# Fitting a nanobody to the strands of FliL

The surface this nanobody covered on FliL, a flagellar protein from Alteriqipengyuania halimionae, was mostly a stretch of β-strands, with greasy side chains in the middle and helices and charged residues around the rim. CDR3 ran alongside one strand, backbone to backbone, while CDR2 lay against another.

Target sequence: MAAYLMGGDHAGSDTDGEHGDTSGEGTDVALVAVEPLLVNLRTNDGQARFLKLRILLAAESPDDVETIETKLPLIIDRYQPFLRELRPEDLAGSAAVYRLKEELILRAADAVGKGVVADVLIQDLIQQ

Starting nanobody: QVQLVESGGGPVEAGGSLRLSCAASGRTDDLLLFAWFRQAPGKEREFLSVLLWGSDSTSIADSVKGRFTMSRDPAKITVYLQMNGLKPEDTAVYYCAALRDRKSTTYLIKSPYYDWGQGTQVTVSS

Structure prediction before any mutation:
């Protein structure tokens, strides 16, 4: 089991400037898991189709995690109008993933401000 | 725990390319993600990229976006960092880290629950 000990690091670099950089700061990344979202896709053929969406929100810094967690319901609410209009064809192909990711980043920024959510990682994008 | 072995480092001239590999073994049945970091002498460890193991979704740090890409080979349980357009400023020890899914709501990249490789040296000469 890997553990991060106080005053050292596990990766074999154990005493040098591991978090004490005087000219700037190292980059930390924190990921906030979002509960799975089940979304009814808009269809023209009358068949029920669903999207299961699982994402992680990458915080700009660990300091932003509390803001993201506290406002997660607002972020999800800002996603709903966009998600509700998705059709199966909007999810076809690998380019659709990048467009979806971009839209989710923008709507997170509407909810919590720019510079808080740096990226969205898509864990599952499954049509059922 | 997951054992990680990095390889592919070494000396390279400025403008050159290297591909780093990180092969995972041990308890790999619930891997959530892999990440690449680097640490230059006298600097803090710097996050470079993260890849979600199950989906191949990635995020790349702005400092290396456009030059570095992360990918995987699921059959070999291996992730790669392709580094192009290398600069002397990229000289560092490069580390691979892996995190198993702990059903948490938050994962810090520098979490004590990560398994880390020993690092591989990249030296970019001008």
């Amino acid at each position: 089991m890997a553990a991060y000990l106080m005053g050292g690091d596990h990766a074999g670099s154990d005493t040098d400037g591991e978090h004490g950089d005087t000219s700037g700061e190292g980059t930390d990344v924190a990921l906030v898991a979002v509960e799975p979202l089940l979304v009814n896709l808009r269809t023209n053929d009358g068949q029920a189709r669903f999207l299961k969406l699982r994402i992680l929100l990458a915080a700009e810094s660990p300091d932003d995690v509390e803001t993201i967690e506290t406002k997660l319901p607002l972020i999800i609410d800002r996603y709903q109008p966009f998600l509700r209009e998705l059709r199966p064809e909007d999810l076809a192909g690998s380019a659709a993933v990048y467009r979806l990711k971009e839209e989710l980043i923008l709507r997170a920024a509407d909810a919590v401000g720019k510079g808080v959510v740096a990226d969205v990682l898509i864990q599952d994008l499954i049509q059922q | 725990q997951v054992q990680l072995v990095e390889s592919g480092g070494g000396p390279v001239e400025a403008g050159g390319s290297l591909r780093l590999s990180c092969a995972a073994s041990g308890r790999t049945d619930d891997l959530l993600l892999f990440a690449w970091f680097r640490q230059a002498p006298g600097k803090e460890r710097e996050f470079l990229s993260v890849l979600l193991w199950g989906s191949d979704s990635t995020s790349i740090a702005d400092s290396v976006k456009g030059r570095f890409t992360m990918s995987r080979d699921p059959a070999k349980i291996t992730v790669y960092l392709q580094m192009n357009g290398l600069k002397p400023e990229d000289t560092a020890v490069y580390y691979c880290a892996a995190l198993r899914d702990r059903k948490s709501t938050t994962y810090l990249i520098k979490s004590p629950y990560y398994d880390w490789g020993q690092g591989t040296q990249v030296t970019v000469s001008s």

Residues are numbered sequentially along each chain, without an antibody numbering scheme. Nothing here was measured: every structure and outcome is a computed prediction. A script chose the mutations, and each trial built on the best design so far.

## CDR2 and CDR3 along the strands

Trial 1 made S57W/K110V in the binder. S57 had touched target L121 and I122 and hydrogen-bonded to the I122 backbone, while K110 formed a salt bridge with target D28. Against the starting design, the pair conferred greatly diminished predicted binding. No reliable complex emerged. Tryptophan may have been too large to sit against the strand, though either mutation could have been responsible.

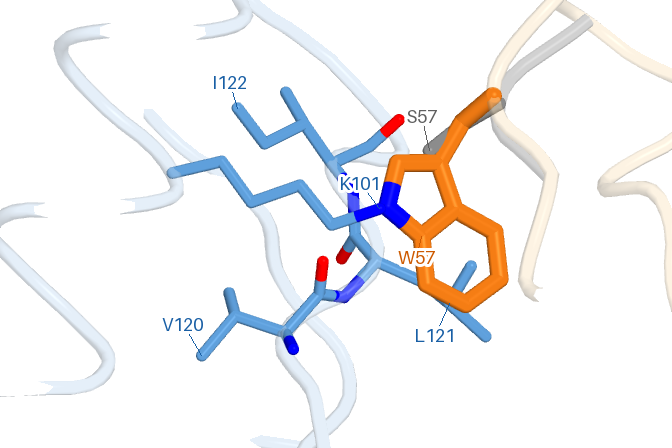
S57W overlaid on the earlier complex near target K101, L121 and I122, with the old side chain gray, the new one orange and target residues blue. The close-ups each come from a single predicted structure, whose polar contacts are dashed; some don't hold up in repeat predictions, and the text doesn't count them.

Trial 2 tried V50R/Y107D. Binder V50 had grazed target L121, and Y107 had paired its backbone with target L31 while leaning on L56. The result was predicted to be a far looser binder, with no dependable placement. Both mutations brought charge toward leucines, which offer nothing to compensate for burying it.

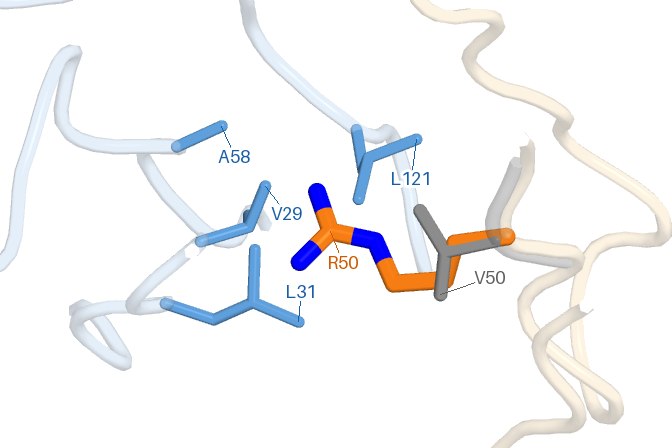
V50R overlaid on the earlier complex near target V29, L31 and L121.

Trial 3 combined T58V/P112L. The backbone of binder T58 had hydrogen-bonded to target K101, and P112 had rested on target Y4. With both present, the hold was expected to loosen. The binding geometry became uncertain. Valine keeps the same backbone groups, so the old contacts offered no clear explanation.

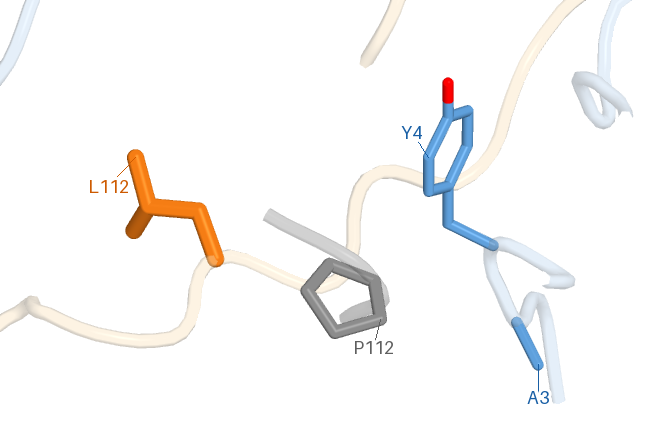
P112L overlaid on the earlier complex beside target A3 and Y4.

Trial 4, S57T/K110N, again replaced the binder's serine at target I122 and its lysine at target D28. It conferred much weaker predicted binding than the best design so far, still the starting one. The complex could not be modelled with confidence. Threonine's branch and the missing positive charge were both possible causes.

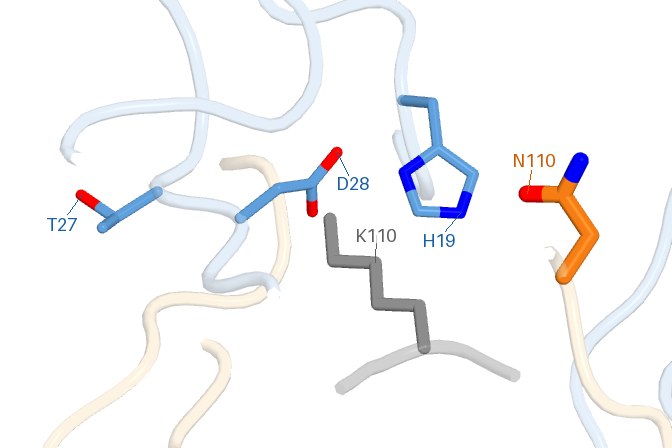
K110N overlaid on the earlier complex near target T27 and D28.

Trial 5 made S57D/T106V. Besides the same serine, it replaced binder T106, which had touched target V65 and hydrogen-bonded to E69. The pair made a tighter binder in the prediction and was carried forward. D57 kept the bond to the target's I122 backbone and added a salt bridge with K101, while V106 met target Y4 and V65. A complementary charge and a greasier contact could each have helped. As the binder resettled, its L108 reached target L5 and its I109 reached target L31. Binder K110 lost its salt bridge, suggesting that this pairing was dispensable.

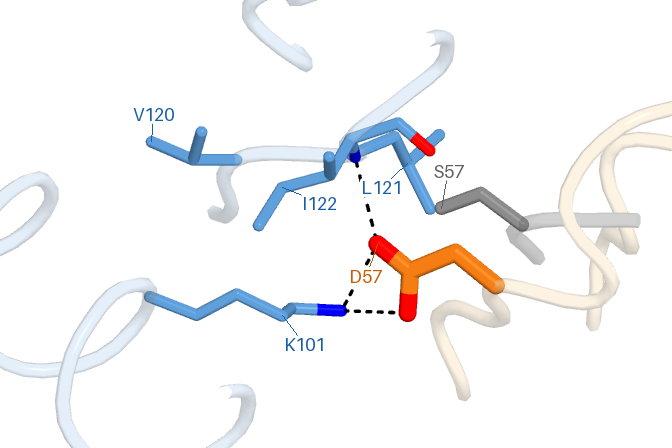
S57D beside target K101, V120, L121 and I122.

## The patch around target L56 and the nearby rim

Trial 6 made one mutation, L32F, at a CDR1 residue that had only brushed target Q123. With it, the hold was predicted to tighten, and it was kept. F32 lay against target L56, and a change in seating took binder L108 away from target L5. The gain belonged to this mutation alone, probably because the ring covered hydrophobic surface that leucine had not reached.

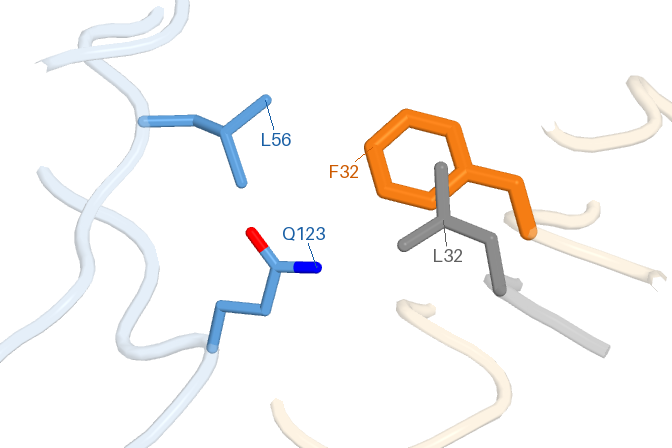
L32F beside target L56 and Q123.

Trial 7 tried S59R/Y114D. Binder S59 had hydrogen-bonded to target D119 and touched L121, while Y114 had no lasting contact. Against the best design so far, the pair conferred diminished predicted binding. R59 formed a salt bridge with target D119 and touched V29, and D114 stayed clear. The binder moved and gained backbone bonds to target D28, but its F47 left target V29 and its T58 lost the bond to target K101. Accommodating the long arginine may have cost more than the salt bridge returned.

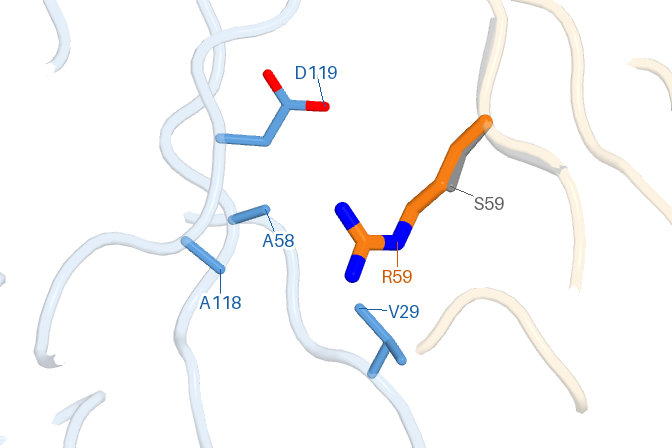
S59R near target V29 and D119, with the old binder overlaid on the new complex.

Trial 8 combined L52V/I109L. Binder L52 had contacted target L56, L121 and Q123, while I109 by now only skimmed target L31. The pair made a tighter binder by computation and became the best design so far. V52 gave up target L56 but kept L121 and Q123. Binder L109 nestled against target V29 and L31, with backbone bonds to D28 and V29. Binder F32, L33 and K110 also picked up target Q123, L31 and T27, respectively. A smaller residue in CDR2 and a reshaped one in CDR3 may together have allowed a closer fit.

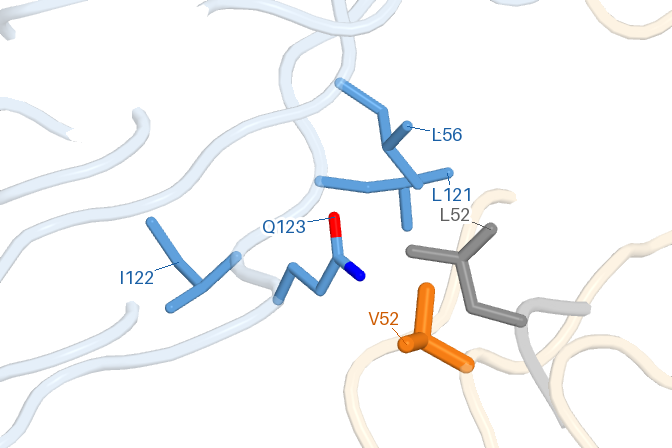
L52V among target L56, L121, I122 and Q123.

## CDR2 beside target K101 and I122

Trial 9 made D57P/S104T. Binder D57 had linked target K101 and the I122 backbone, while S104 had scarcely met target A33. With both mutations, the hold was expected to loosen sharply. No trustworthy arrangement was found. Proline has neither a charge nor a backbone NH and restricts the chain's shape, making it the likelier culprit.

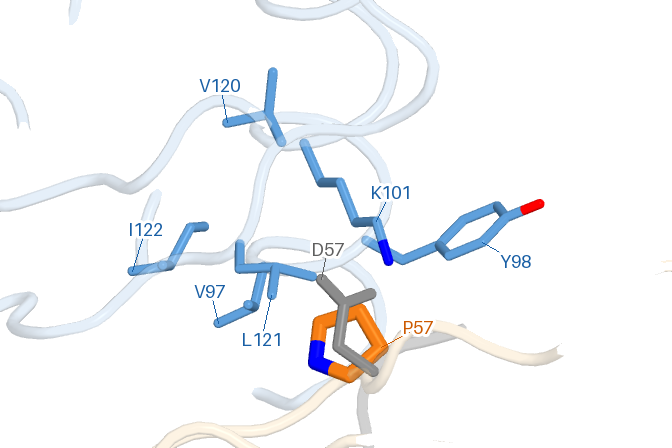
D57P near target K101, L121 and I122.

Trial 10 paired D57T/L108Y, replacing that same aspartate and a binder leucine that had rested on target D28 and A30. It conferred weaker predicted binding. T57 kept the bond to target I122 but lost K101, and Y108 touched target M6 and A30. The binder's new position also brought its E44 near target E25. The missing salt bridge and the neighboring negative charges could both have hurt.

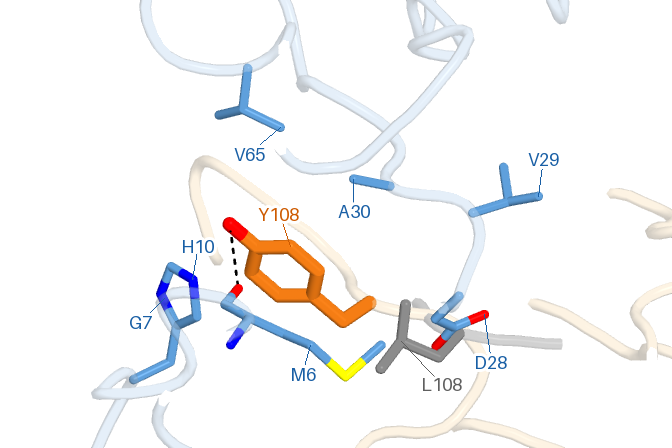
L108Y near target M6, D28 and A30.

Trial 11 tried F32L/S55H. Binder F32 had covered target L56 and Q123, while S55 had touched Q123 and hydrogen-bonded to the target's I122 backbone. The variant was modelled as a far looser binder. In the altered complex, L32 reached only target Q123, and H55 touched target V97, I122, Q123 and L125 without serine's hydrogen bond. Undoing L32F probably accounted for some of the drop, and histidine's broader contact did not rescue it.

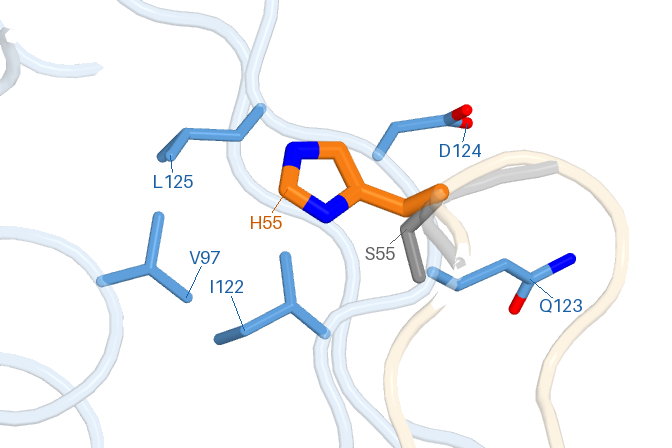
S55H near target V97, I122, Q123 and L125, with the old binder overlaid on the new complex.

Trial 12 made V52H/V106N. Binder V52 had sat against target L121 and Q123, and V106 against target V65. With these mutations, the predicted hold slackened greatly, and no convincing complex remained. Histidine may have been too bulky and polar beside a leucine. Asparagine may have suited the V65 patch poorly, although the starting threonine had managed there with a hydrogen bond to target E69.

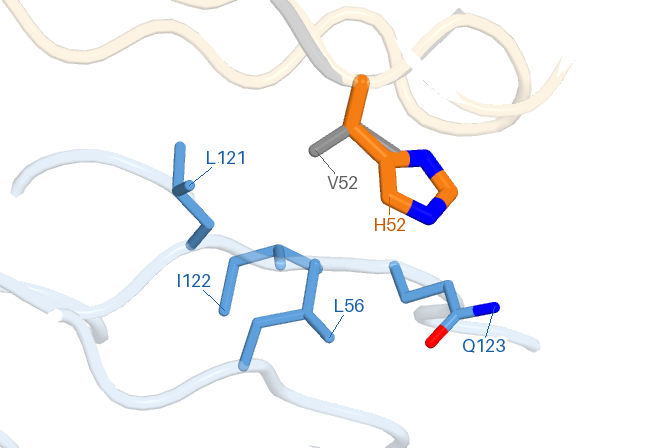
V52H overlaid on the earlier complex near target L56, L121 and Q123.

Trial 13 combined D57L/Y113F, replacing the binder's partner for target K101 and a tyrosine with no persistent contact. It conferred greatly diminished predicted binding. L57 touched target V97, Y98 and I122 but made neither the salt bridge nor the hydrogen bond, and F113 stayed off the target. The binder shifted, and its L109 and K110 lost their backbone bonds to target D28. Greasy contact seemed a poor substitute for a polar anchor.

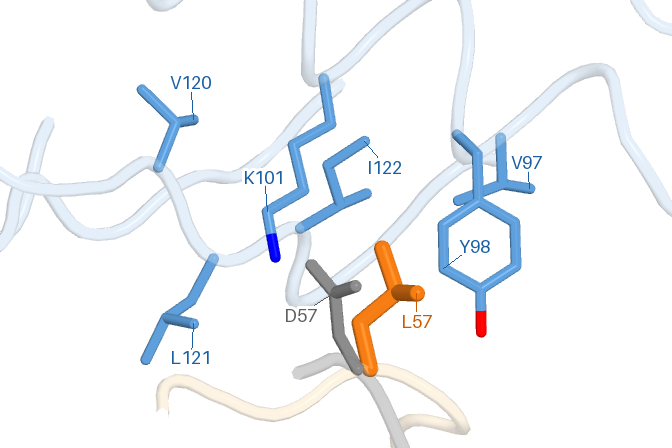
D57L near target V97, Y98, K101 and I122.

## The CDR3 strand pairing and the adjoining leucines

Trial 14 made Y107F/L109N. Binder Y107 had paired its backbone with target L31, while L109 had bonded to target D28 and V29 and covered V29 and L31. The pair was predicted to make a much looser binder. F107 moved to target D28 and A30, N109 retained only D28, and binder T105 lost its backbone pairing with target A33. The strand appeared to have slipped, perhaps because asparagine could not replace leucine's hydrophobic fit, though the missing tyrosine hydroxyl may also have mattered.

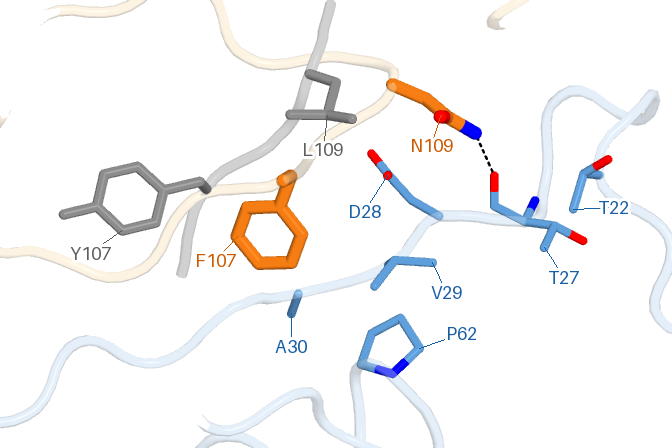
L109N and Y107F near target D28, V29 and A30, with the old binder overlaid on the new complex.

Trial 15 tried L109P/Y113R, changing the same strand-pairing leucine and the binder tyrosine that stood away from the target. With both present, the hold was expected to weaken. P109 touched target D28 and V29 without the backbone bonds, and R113 just reached target H10 and S13. In the rearranged complex, binder K110 lost its bonds to target T27 and D28, while binder R102 bonded to the target's V34 backbone but approached the like-charged R54. Proline's missing NH probably interrupted the pairing.

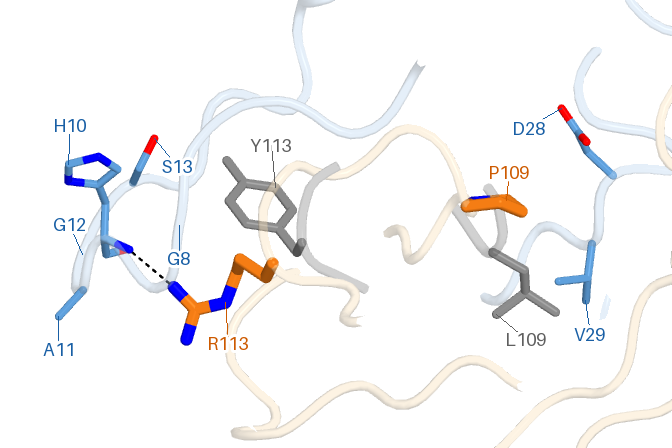
L109P and Y113R near target H10, S13, D28 and V29, with the old binder overlaid on the new complex.

Trial 16 combined F32L/V52K. Binder F32 had lain on target L56 and Q123, and V52 on target L121 and Q123. Against the best design so far, the pair conferred far poorer predicted binding. The binder had no well-defined position. Removing the ring while putting a charge beside target L121 plausibly spoiled the hydrophobic patch from both sides.

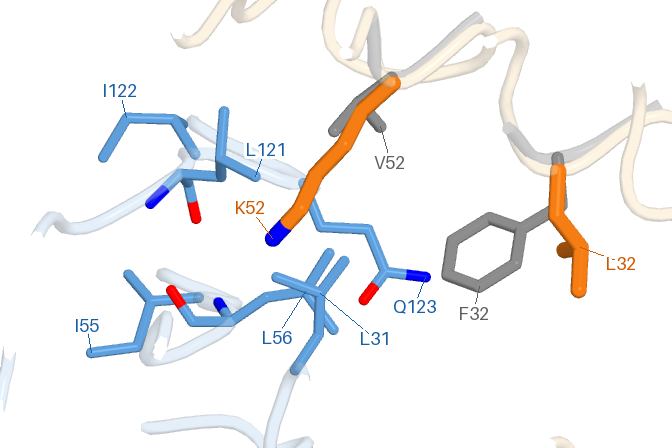
V52K and F32L overlaid on the earlier complex near target L56, L121 and Q123.

## The whole interface

The best design overall came from trial 8 and carried L32F/L52V/S57D/T106V/I109L. It was predicted to bind far better than the start, with a confidently modelled interface, although binder D62 sat near the like-charged target E60.

Final nanobody: QVQLVESGGGPVEAGGSLRLSCAASGRTDDLFLFAWFRQAPGKEREFLSVLVWGSDDTSIADSVKGRFTMSRDPAKITVYLQMNGLKPEDTAVYYCAALRDRKSTVYLLKSPYYDWGQGTQVTVSS

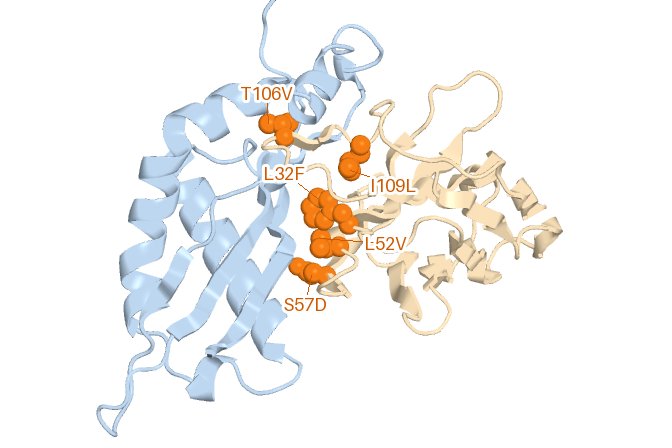
The final complex, with the target pale blue, the binder pale orange and side chains that differ from the start as orange spheres.

The predictions favored a binder that paired CDR3 with the target's strand: binder T105 with A33, Y107 with L31 and L109 with V29. Around that pairing they favored hydrophobic side chains, with leucine at binder position 109 over target V29 and L31, valine at 106 on target V65, a compact valine at 52 on target L121, and phenylalanine at 32 on target L56. Only the phenylalanine was tested alone.

In CDR2, they favored small polar residues: aspartate at binder position 57 to join target K101 and the I122 backbone, serine at 55 for that same backbone, and serine at 59 for target D119.

With the caution that these changes came in pairs, the predictions argued against charged or bulky polar groups facing the target's leucines, proline at binder position 57 or 109, and larger side chains in place of the small CDR2 hydrogen bonders, even where they offered a new salt bridge or broader contact.